The target was a SPOR domain-containing protein from an unclassified Azospirillum.

Target sequence: RAAPAATPAPTPAVVGGSGGWRVQLASVRSEGEAAAEWRRLAGRHSDALGGLSMHVAKVDLGPKGVFYRVQGAGADEARAKSVCAQLRAQNVGCVVVRP

Starting binder: NKIEEILKLAKKILSKKERRIMKKYLEAFVENGIDEEGLNMVESFVDLMIDAKSKKEKKIIIKFYRKQLEVADEKLVDEFFDFMDRVVDQ

Predicted structure:
């Protein structure tokens, strides 16, 4: 019998089972810049990104400073892989991030 | 833990010697500030490399993950993905 995940505390009870998979499109230096970049990419690539929601993840890299990851949230595994394959074919940055 | 989970997955594409090299890079990433999401990106990278059907596809995956993986020391990121390029080229 496996123990539960080490610390489920930051995640409330899952309701409805939306995908926890994300695609990461860019990393920028401010929240405003992140929102602008998401709008630009989601508008330009609406076929790939339609239905995903903006998710901005902050990461602190110490001496390099703080970055804001521009992500599309709400995918399942297959959708995340398909989105990134489409964007990569157009030389647009995209990586899959598992939950 | 997460490093060992990634190394288990990597058995499908890396030899024992290559996994020892990967382990050293993953440990260095942790020491250089990679976060849990960054390690999840590495796990996804390995998963995509397992599923890739051609050398060309593998090279594309390496190219894009190299650009997105964030660690305080970018030299470590480049060295790790250079290592993965060499694995693909063998």
């Amino acid at each position: 019998r496996a123990a539960p995940a080490a610390t489920p505390a930051p995640t409330p009870a899952v309701v409805g089972g939306s995908g926890g998979w994300r695609v990461q499109l860019a990393s920028v230096r401010s929240e405003g810049e992140a929102a602008a970049e998401w709008r630009r990419l989601a508008g330009r690539h609406s076929d790939a990104l339609g239905g995903l929601s903006m998710h901005v993840a902050k990461v602190d890299l110490g001496p390099k400073g703080v970055f804001y990851r521009v992500q599309g949230a709400g995918a399942d595994e297959a959708r995340a892989k398909s989105v990134c394959a489409q964007l990569r074919a157009q030389n647009v940055g995209c990586v899959v991030v598992r939950p | 833990n997460k490093i060992e989970e990634i190394l288990k997955l990597a058995k499908k594409i890396l030899s024992k010697k290559e996994r020892r090299i990967m382990k050293k890079y993953l440990e260095a990433f942790v020491e250089n500030g990679i976060d849990e999401e960054g390690l999840n990106m590495v796990e996804s990278f390995v998963d995509l490399m397992i599923d890739a059907k051609s050398k060309k596809e593998k090279k594309i995956i390496i190219k894009f993950y190299r650009k997105q993986l964030e660690v305080a020391d970018e030299k470590l990121v480049d060295e790790f993905f250079d290592f993965m390029d060499r694995v693909v080229d063998q």

Nothing was assayed, so every structure and every effect on binding here is a model's prediction.

Trial 1 made E74K in the starting binder, which was the first template (the best design so far). E74, in helix 5, lay against the target's K64 and formed a salt bridge with it. Bearing this mutation, the binder was predicted to bind less strongly. K74 found no stable partner, probably because an attractive pair had become two like charges.

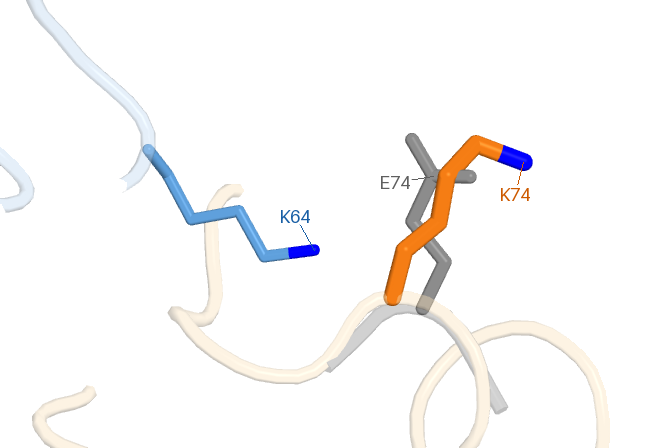
E74K beside the target's K64, with the old side chain in gray, the new one in orange and target residues in blue. These views use one predicted model apiece and draw its polar contacts as dashes; the description keeps to bonds found in a majority of the models.

Trial 2 was E43K, in helix 3, where the glutamate rested on the target's R98 and paired with its charge. The prediction for this one was much looser binding. The model could no longer place the binder with confidence, so there were no contacts to inspect, but repulsion between lysine and R98 was a plausible cause.

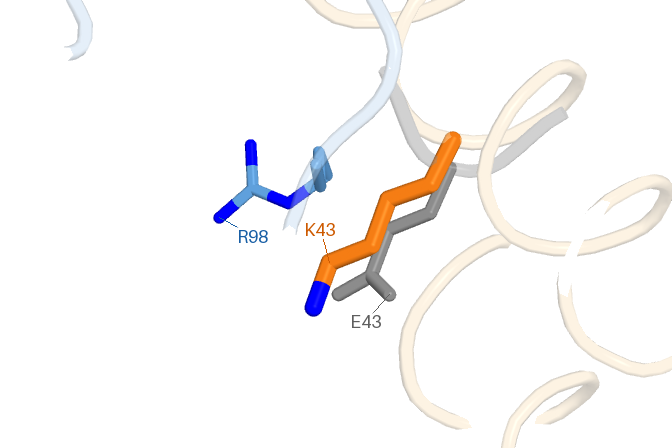
E43K with the target's R98.

Trial 3, D51N, changed a helix 3 aspartate that was salt-bridged to the target's K81. Relative to the template, it made a poorer predicted binder. N51 held no lasting contact and the pose shifted: the binder's E37 lost its links to the target's R22 and Q71, while its N40 moved from R98 to V95. Asparagine is about the size of aspartate, so the charge was probably what had anchored this spot.

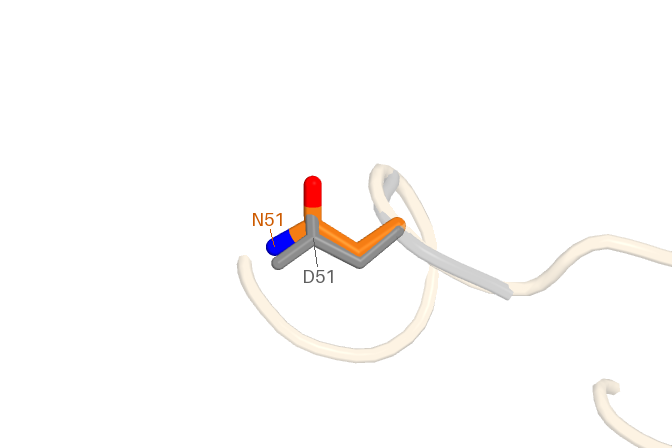
D51N, with the old binder overlaid on the new pose and no target residue near enough to draw.

Trial 4 was E37Q. E37, in helix 3, formed salt bridges with the target's R22 and R69, hydrogen-bonded to Q71 and sat against V97. The mutation was predicted to leave binding about unchanged. Q37 hydrogen-bonded to R69 and Q71 and stayed on V97, suggesting that a neutral side chain with the same reach and polar tip could stand in for the acid.

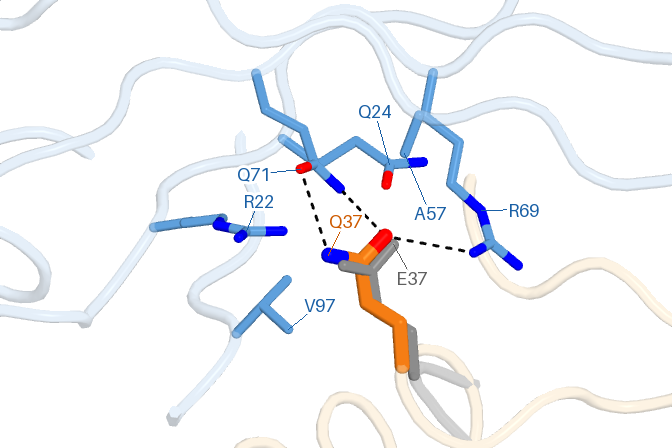
E37Q among the target's R22, R69, Q71 and V97.

Trial 5 tested M41L, at a helix 3 methionine that leaned on the target's R69 and V97. With leucine there, the binder was expected to bind less strongly. L41 touched V95 and V97, and the binder lost the hydrogen bonds from its S44 to the R98 backbone and from its K63 to N91, though its N40 gained one to the R98 backbone. The branched side chain may have seated the helix less well in this template.

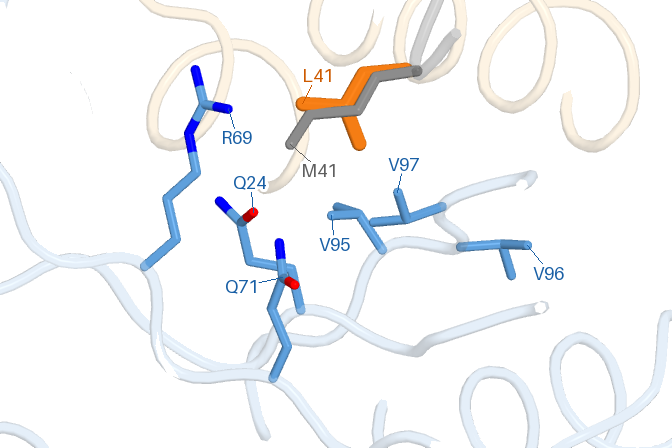
M41L near the target's R69, V95 and V97.

Trial 6 was D47E. D47, in helix 3, made a salt bridge with the target's K81 while sitting close to the like-charged E77. Modelled binding came out looser. E47 only grazed K81 and R98. The charge was the same, so the extra methylene probably carried the carboxylate out of position for K81.

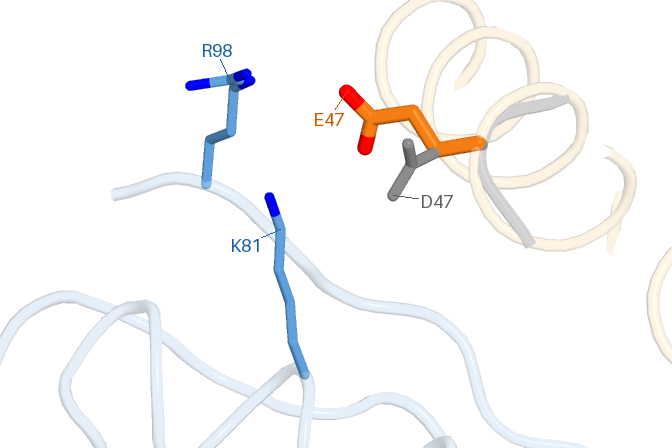
D47E near the target's K81 and R98, with the old binder overlaid on the new pose.

Trial 7 introduced Q68F in helix 4. The glutamine had hydrogen-bonded to the target's Q24 and the backbone of L25, and lain against Q24 and V95. This made a better predicted binder, and it became the template. F68 spread across Q24, L25, A26, G93, C94 and V95, while the binder's M41 shifted from R69 to V95. Small side chains and exposed backbone suit a flat ring, and covering them apparently outweighed the lost hydrogen bonds.

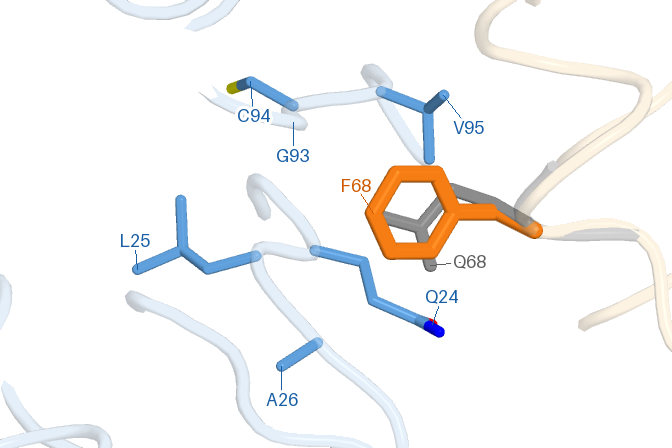
Q68F against the target's Q24, L25, A26, G93, C94 and V95.

Trial 8 was M41R, at the methionine now resting on the target's V95. It was predicted to weaken binding greatly, and no reliable pose emerged. Arginine would have put a charge against valines and near the target's R69, which likely explained why it fared so much worse than leucine had.

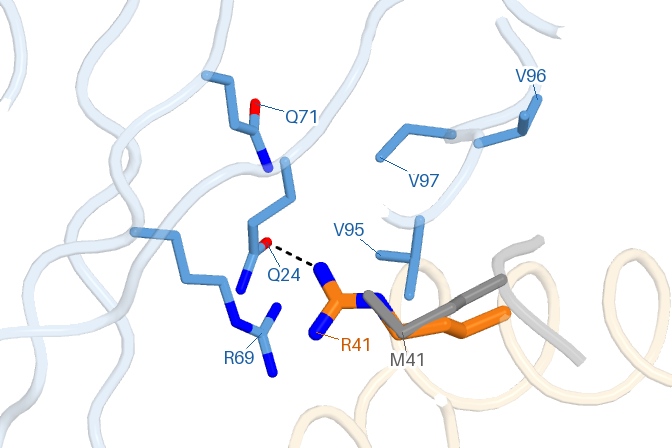
M41R near the target's R69, V95 and V97.

Trial 9, E37A, trimmed the glutamate that engaged the target's R22, R69, Q71 and V97. Bearing alanine, the binder was predicted to bind far less strongly. A37 scarcely reached R69, and a new hydrogen bond from the binder's N40 to the P99 backbone did not make up for it. Together with E37Q, this suggested that length and hydrogen bonding mattered more here than the negative charge.

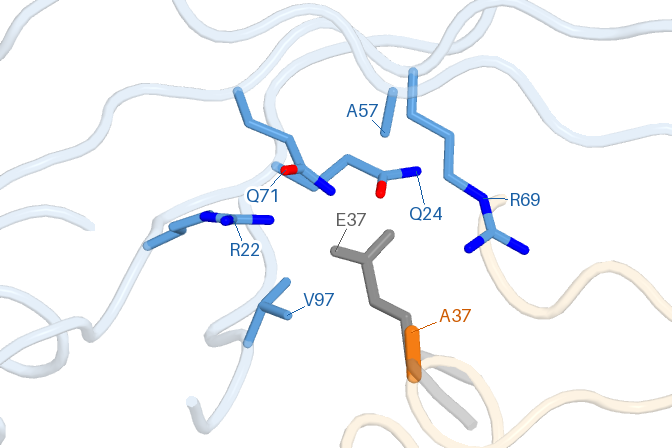
E37A among the target's R22, R69, Q71 and V97.

Trial 10 was L48W, at a helix 3 leucine that lay against the target's K81. Computed binding was much looser. W48 touched R88 and V96 as well as K81, so the contacts alone did not explain the drop. The bulky ring may have been a poor fit between those charged side chains.

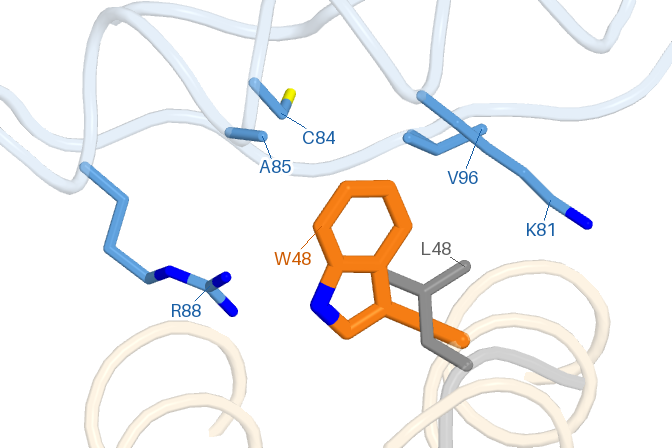
L48W with the target's K81, R88 and V96.

Trial 11 made D35Y, in the loop before helix 3, where the aspartate formed a salt bridge with the target's R69. Against the template, this was a far poorer predicted binder. Y35 lay on V59 and R69, and the binder's N40 picked up a hydrogen bond to the P99 backbone. Ring packing seemed no substitute for the charge pair, although the loop may also have preferred a small residue.

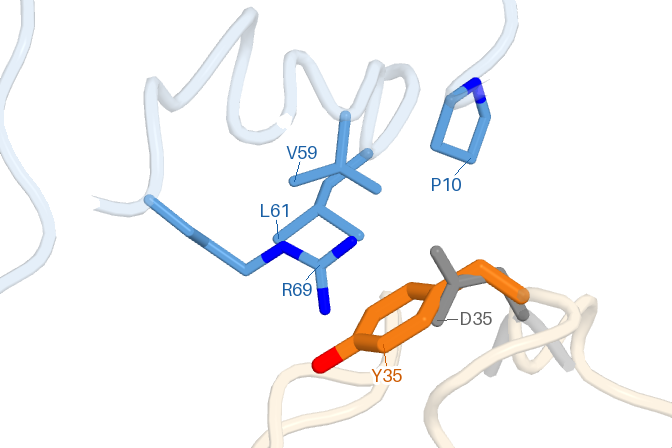
D35Y with the target's V59, L61 and R69.

Trial 12 was S44N. This helix 3 serine sat against the target's V96 and hydrogen-bonded to the backbone of R98. The mutation was predicted to weaken binding sharply. N44 bonded to the V96 backbone and touched V96 and R98, and the binder's E70 gained a contact with F67. Those contacts looked reasonable, but so close to the target's strand there may have been room only for a small side chain.

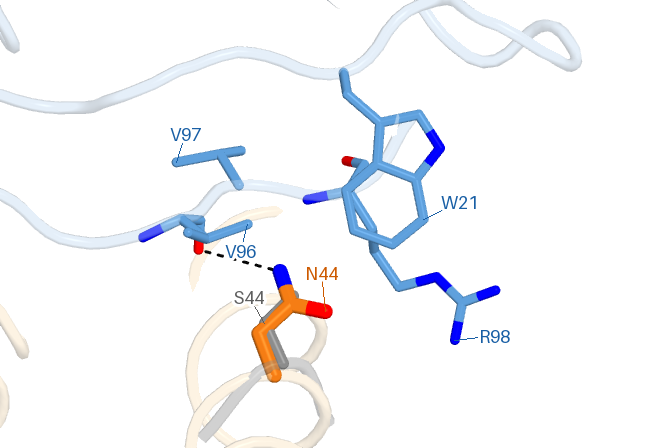
S44N beside the target's W21, V96, V97 and R98.

Trial 13, F68L, replaced the ring that covered the target's Q24 to A26 and G93 to V95. With leucine, the binder was expected to bind far less strongly. L68 reached only C94 and V95, the binder's M41 slid back to R69, and its S44 lost the bond to the R98 backbone. Being hydrophobic was apparently not enough: the site seemed to need a side chain broad enough to span both stretches.

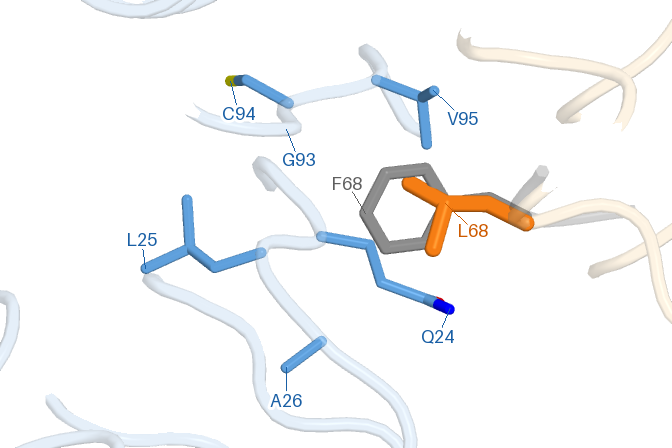
F68L against the target's Q24 to A26 and G93 to V95.

Trial 14 was E37K, at the glutamate paired with the target's R22 and R69. The prediction was much looser binding, with no dependable placement of the binder. Lysine had the length that alanine lacked, but it would have pointed a positive charge at those arginines, a likely repulsion that neutral glutamine had avoided.

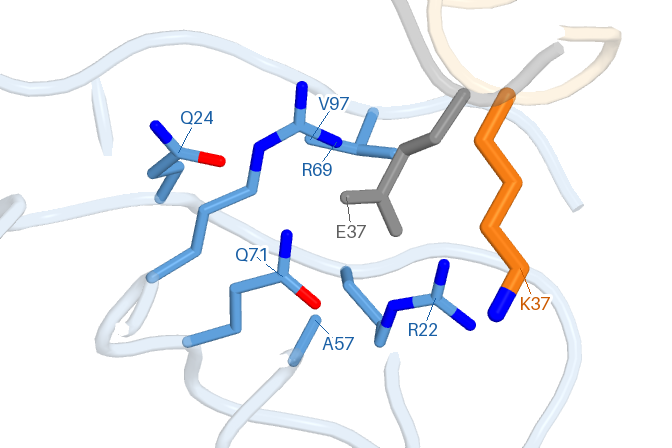
E37K among the target's R22, R69, Q71 and V97.

Trial 15 tried L48E, again at the leucine lying on the target's K81. It made a better predicted binder and was carried forward, giving a Q68F+L48E template. E48 formed a salt bridge with R88. Since tryptophan had touched R88 too and done badly, this basic face of the target's helix seemed to reward an opposite charge more than added bulk.

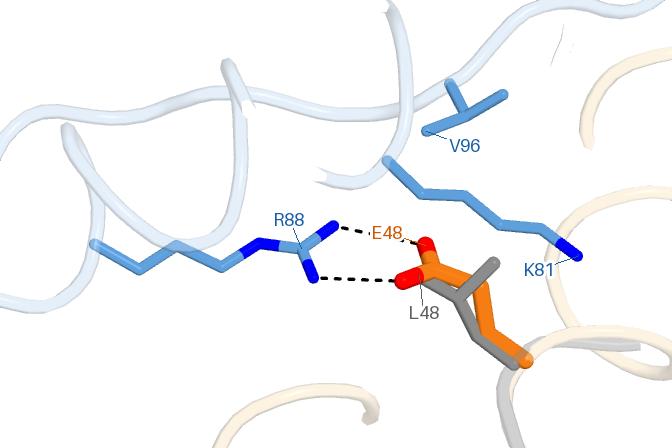
L48E with the target's K81, R88 and V96.

Trial 16 was D47W, at the aspartate that paired with the target's K81 near E77. It was predicted to weaken binding. W47 merely brushed R98, so any relief from moving an acid away from E77 apparently failed to cover the lost salt bridge. As with D47E, giving up a well-placed pairing with K81 was the probable cost.

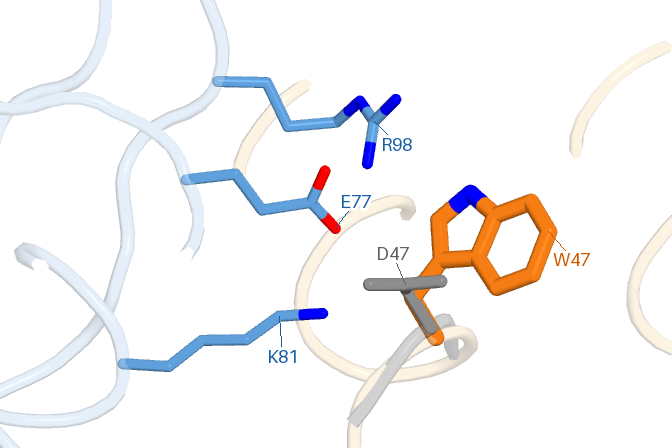
D47W near the target's E77, K81 and R98.

Trial 17, E43L, changed the glutamate that both rested on and paired with the target's R98. Bearing leucine, the binder had about the same predicted strength, and the template stayed as it was. L43 still lay against R98, though the binder's M41 moved from V95 to R69 and its S44 lost the bond to the R98 backbone. The salt bridge thus looked dispensable, which pointed to the added positive charge as the trouble with E43K.

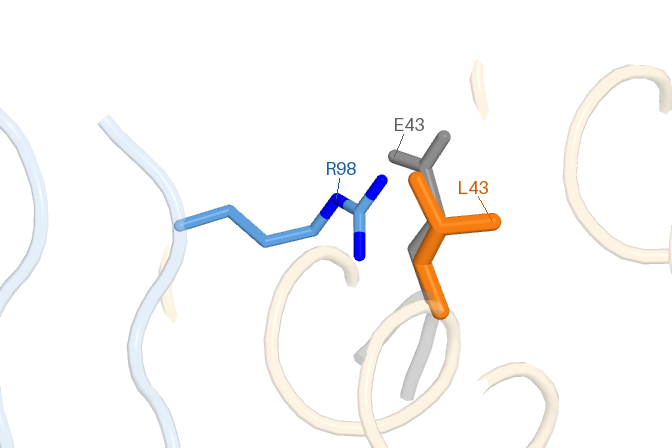
E43L with the target's R98.

Trial 18 repeated M41L on the current template, where the methionine touched only the target's V95. This time modelled binding was much like the template's, and the mutation was not kept. L41 held the V95 contact, while the binder's N40 came off R98. Leucine may have cost less than in trial 5 because methionine no longer had an R69 contact to lose. The same mutation can read differently once its surroundings change.

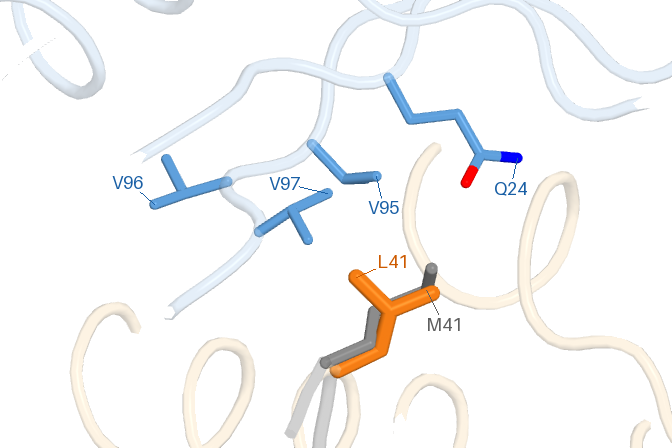
M41L near the target's Q24, V95, V96 and V97.

Trial 19 was F64N, in helix 4, where the phenylalanine lay across the target's R88, N91, V92 and G93. Relative to the template, it made a better predicted binder and was kept. N64 stayed against R88 and hydrogen-bonded to the backbone of C94, while the binder's K63 lost its bond to N91. A compact amide satisfying an exposed backbone group probably suited this polar edge better than a ring did.

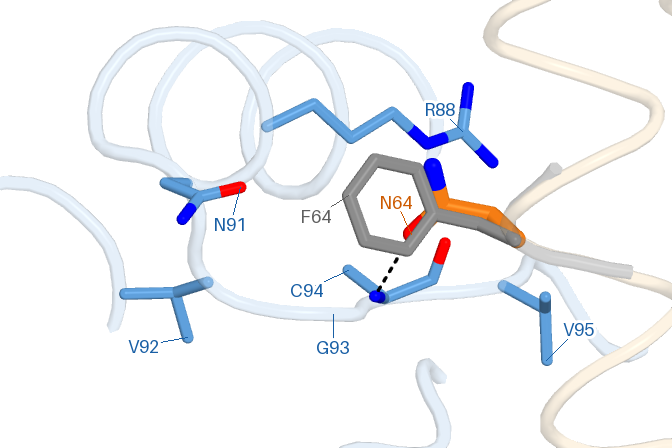
F64N with the target's R88, N91, V92, G93 and C94.

The best design overall was Q68F+L48E+F64N, predicted to bind far better than the starting binder and with a confidently modelled interface.

Final binder: NKIEEILKLAKKILSKKERRIMKKYLEAFVENGIDEEGLNMVESFVDEMIDAKSKKEKKIIIKNYRKFLEVADEKLVDEFFDFMDRVVDQ

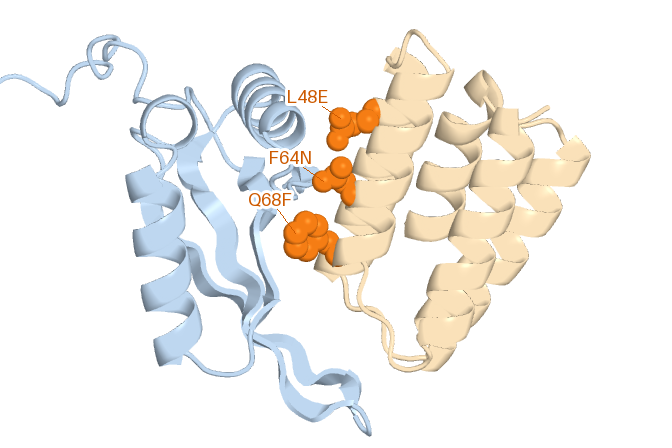
The final complex, with the target in pale blue, the binder in pale orange and the side chains that differ from the start as orange spheres.

The predictions favored a binder that covered the target's strands closely and met the surrounding lysines and arginines with acids. At the center, they favored an aromatic ring at binder position 68 over the target's Q24 to A26 and G93 to V95, an uncharged hydrophobic residue at 41 against V95, a small serine at 44 along the V96 to R98 backbone, and asparagine at 64 for the C94 backbone. The binder's Y65 and E70 also sat in the interface but were never varied.

Around that core, the preferred pairings were the binder's D35 with the target's R69, D47 and D51 with K81, E48 with R88, and E74 with K64. Position 37 needed a long hydrogen-bonding side chain, glutamate or glutamine, and 43 accepted glutamate or leucine. The predictions argued against positive charges at 37, 41, 43 and 74, large aromatics at 35, 47 and 48, shrinking 37 or 68, and lengthening 44 or 47.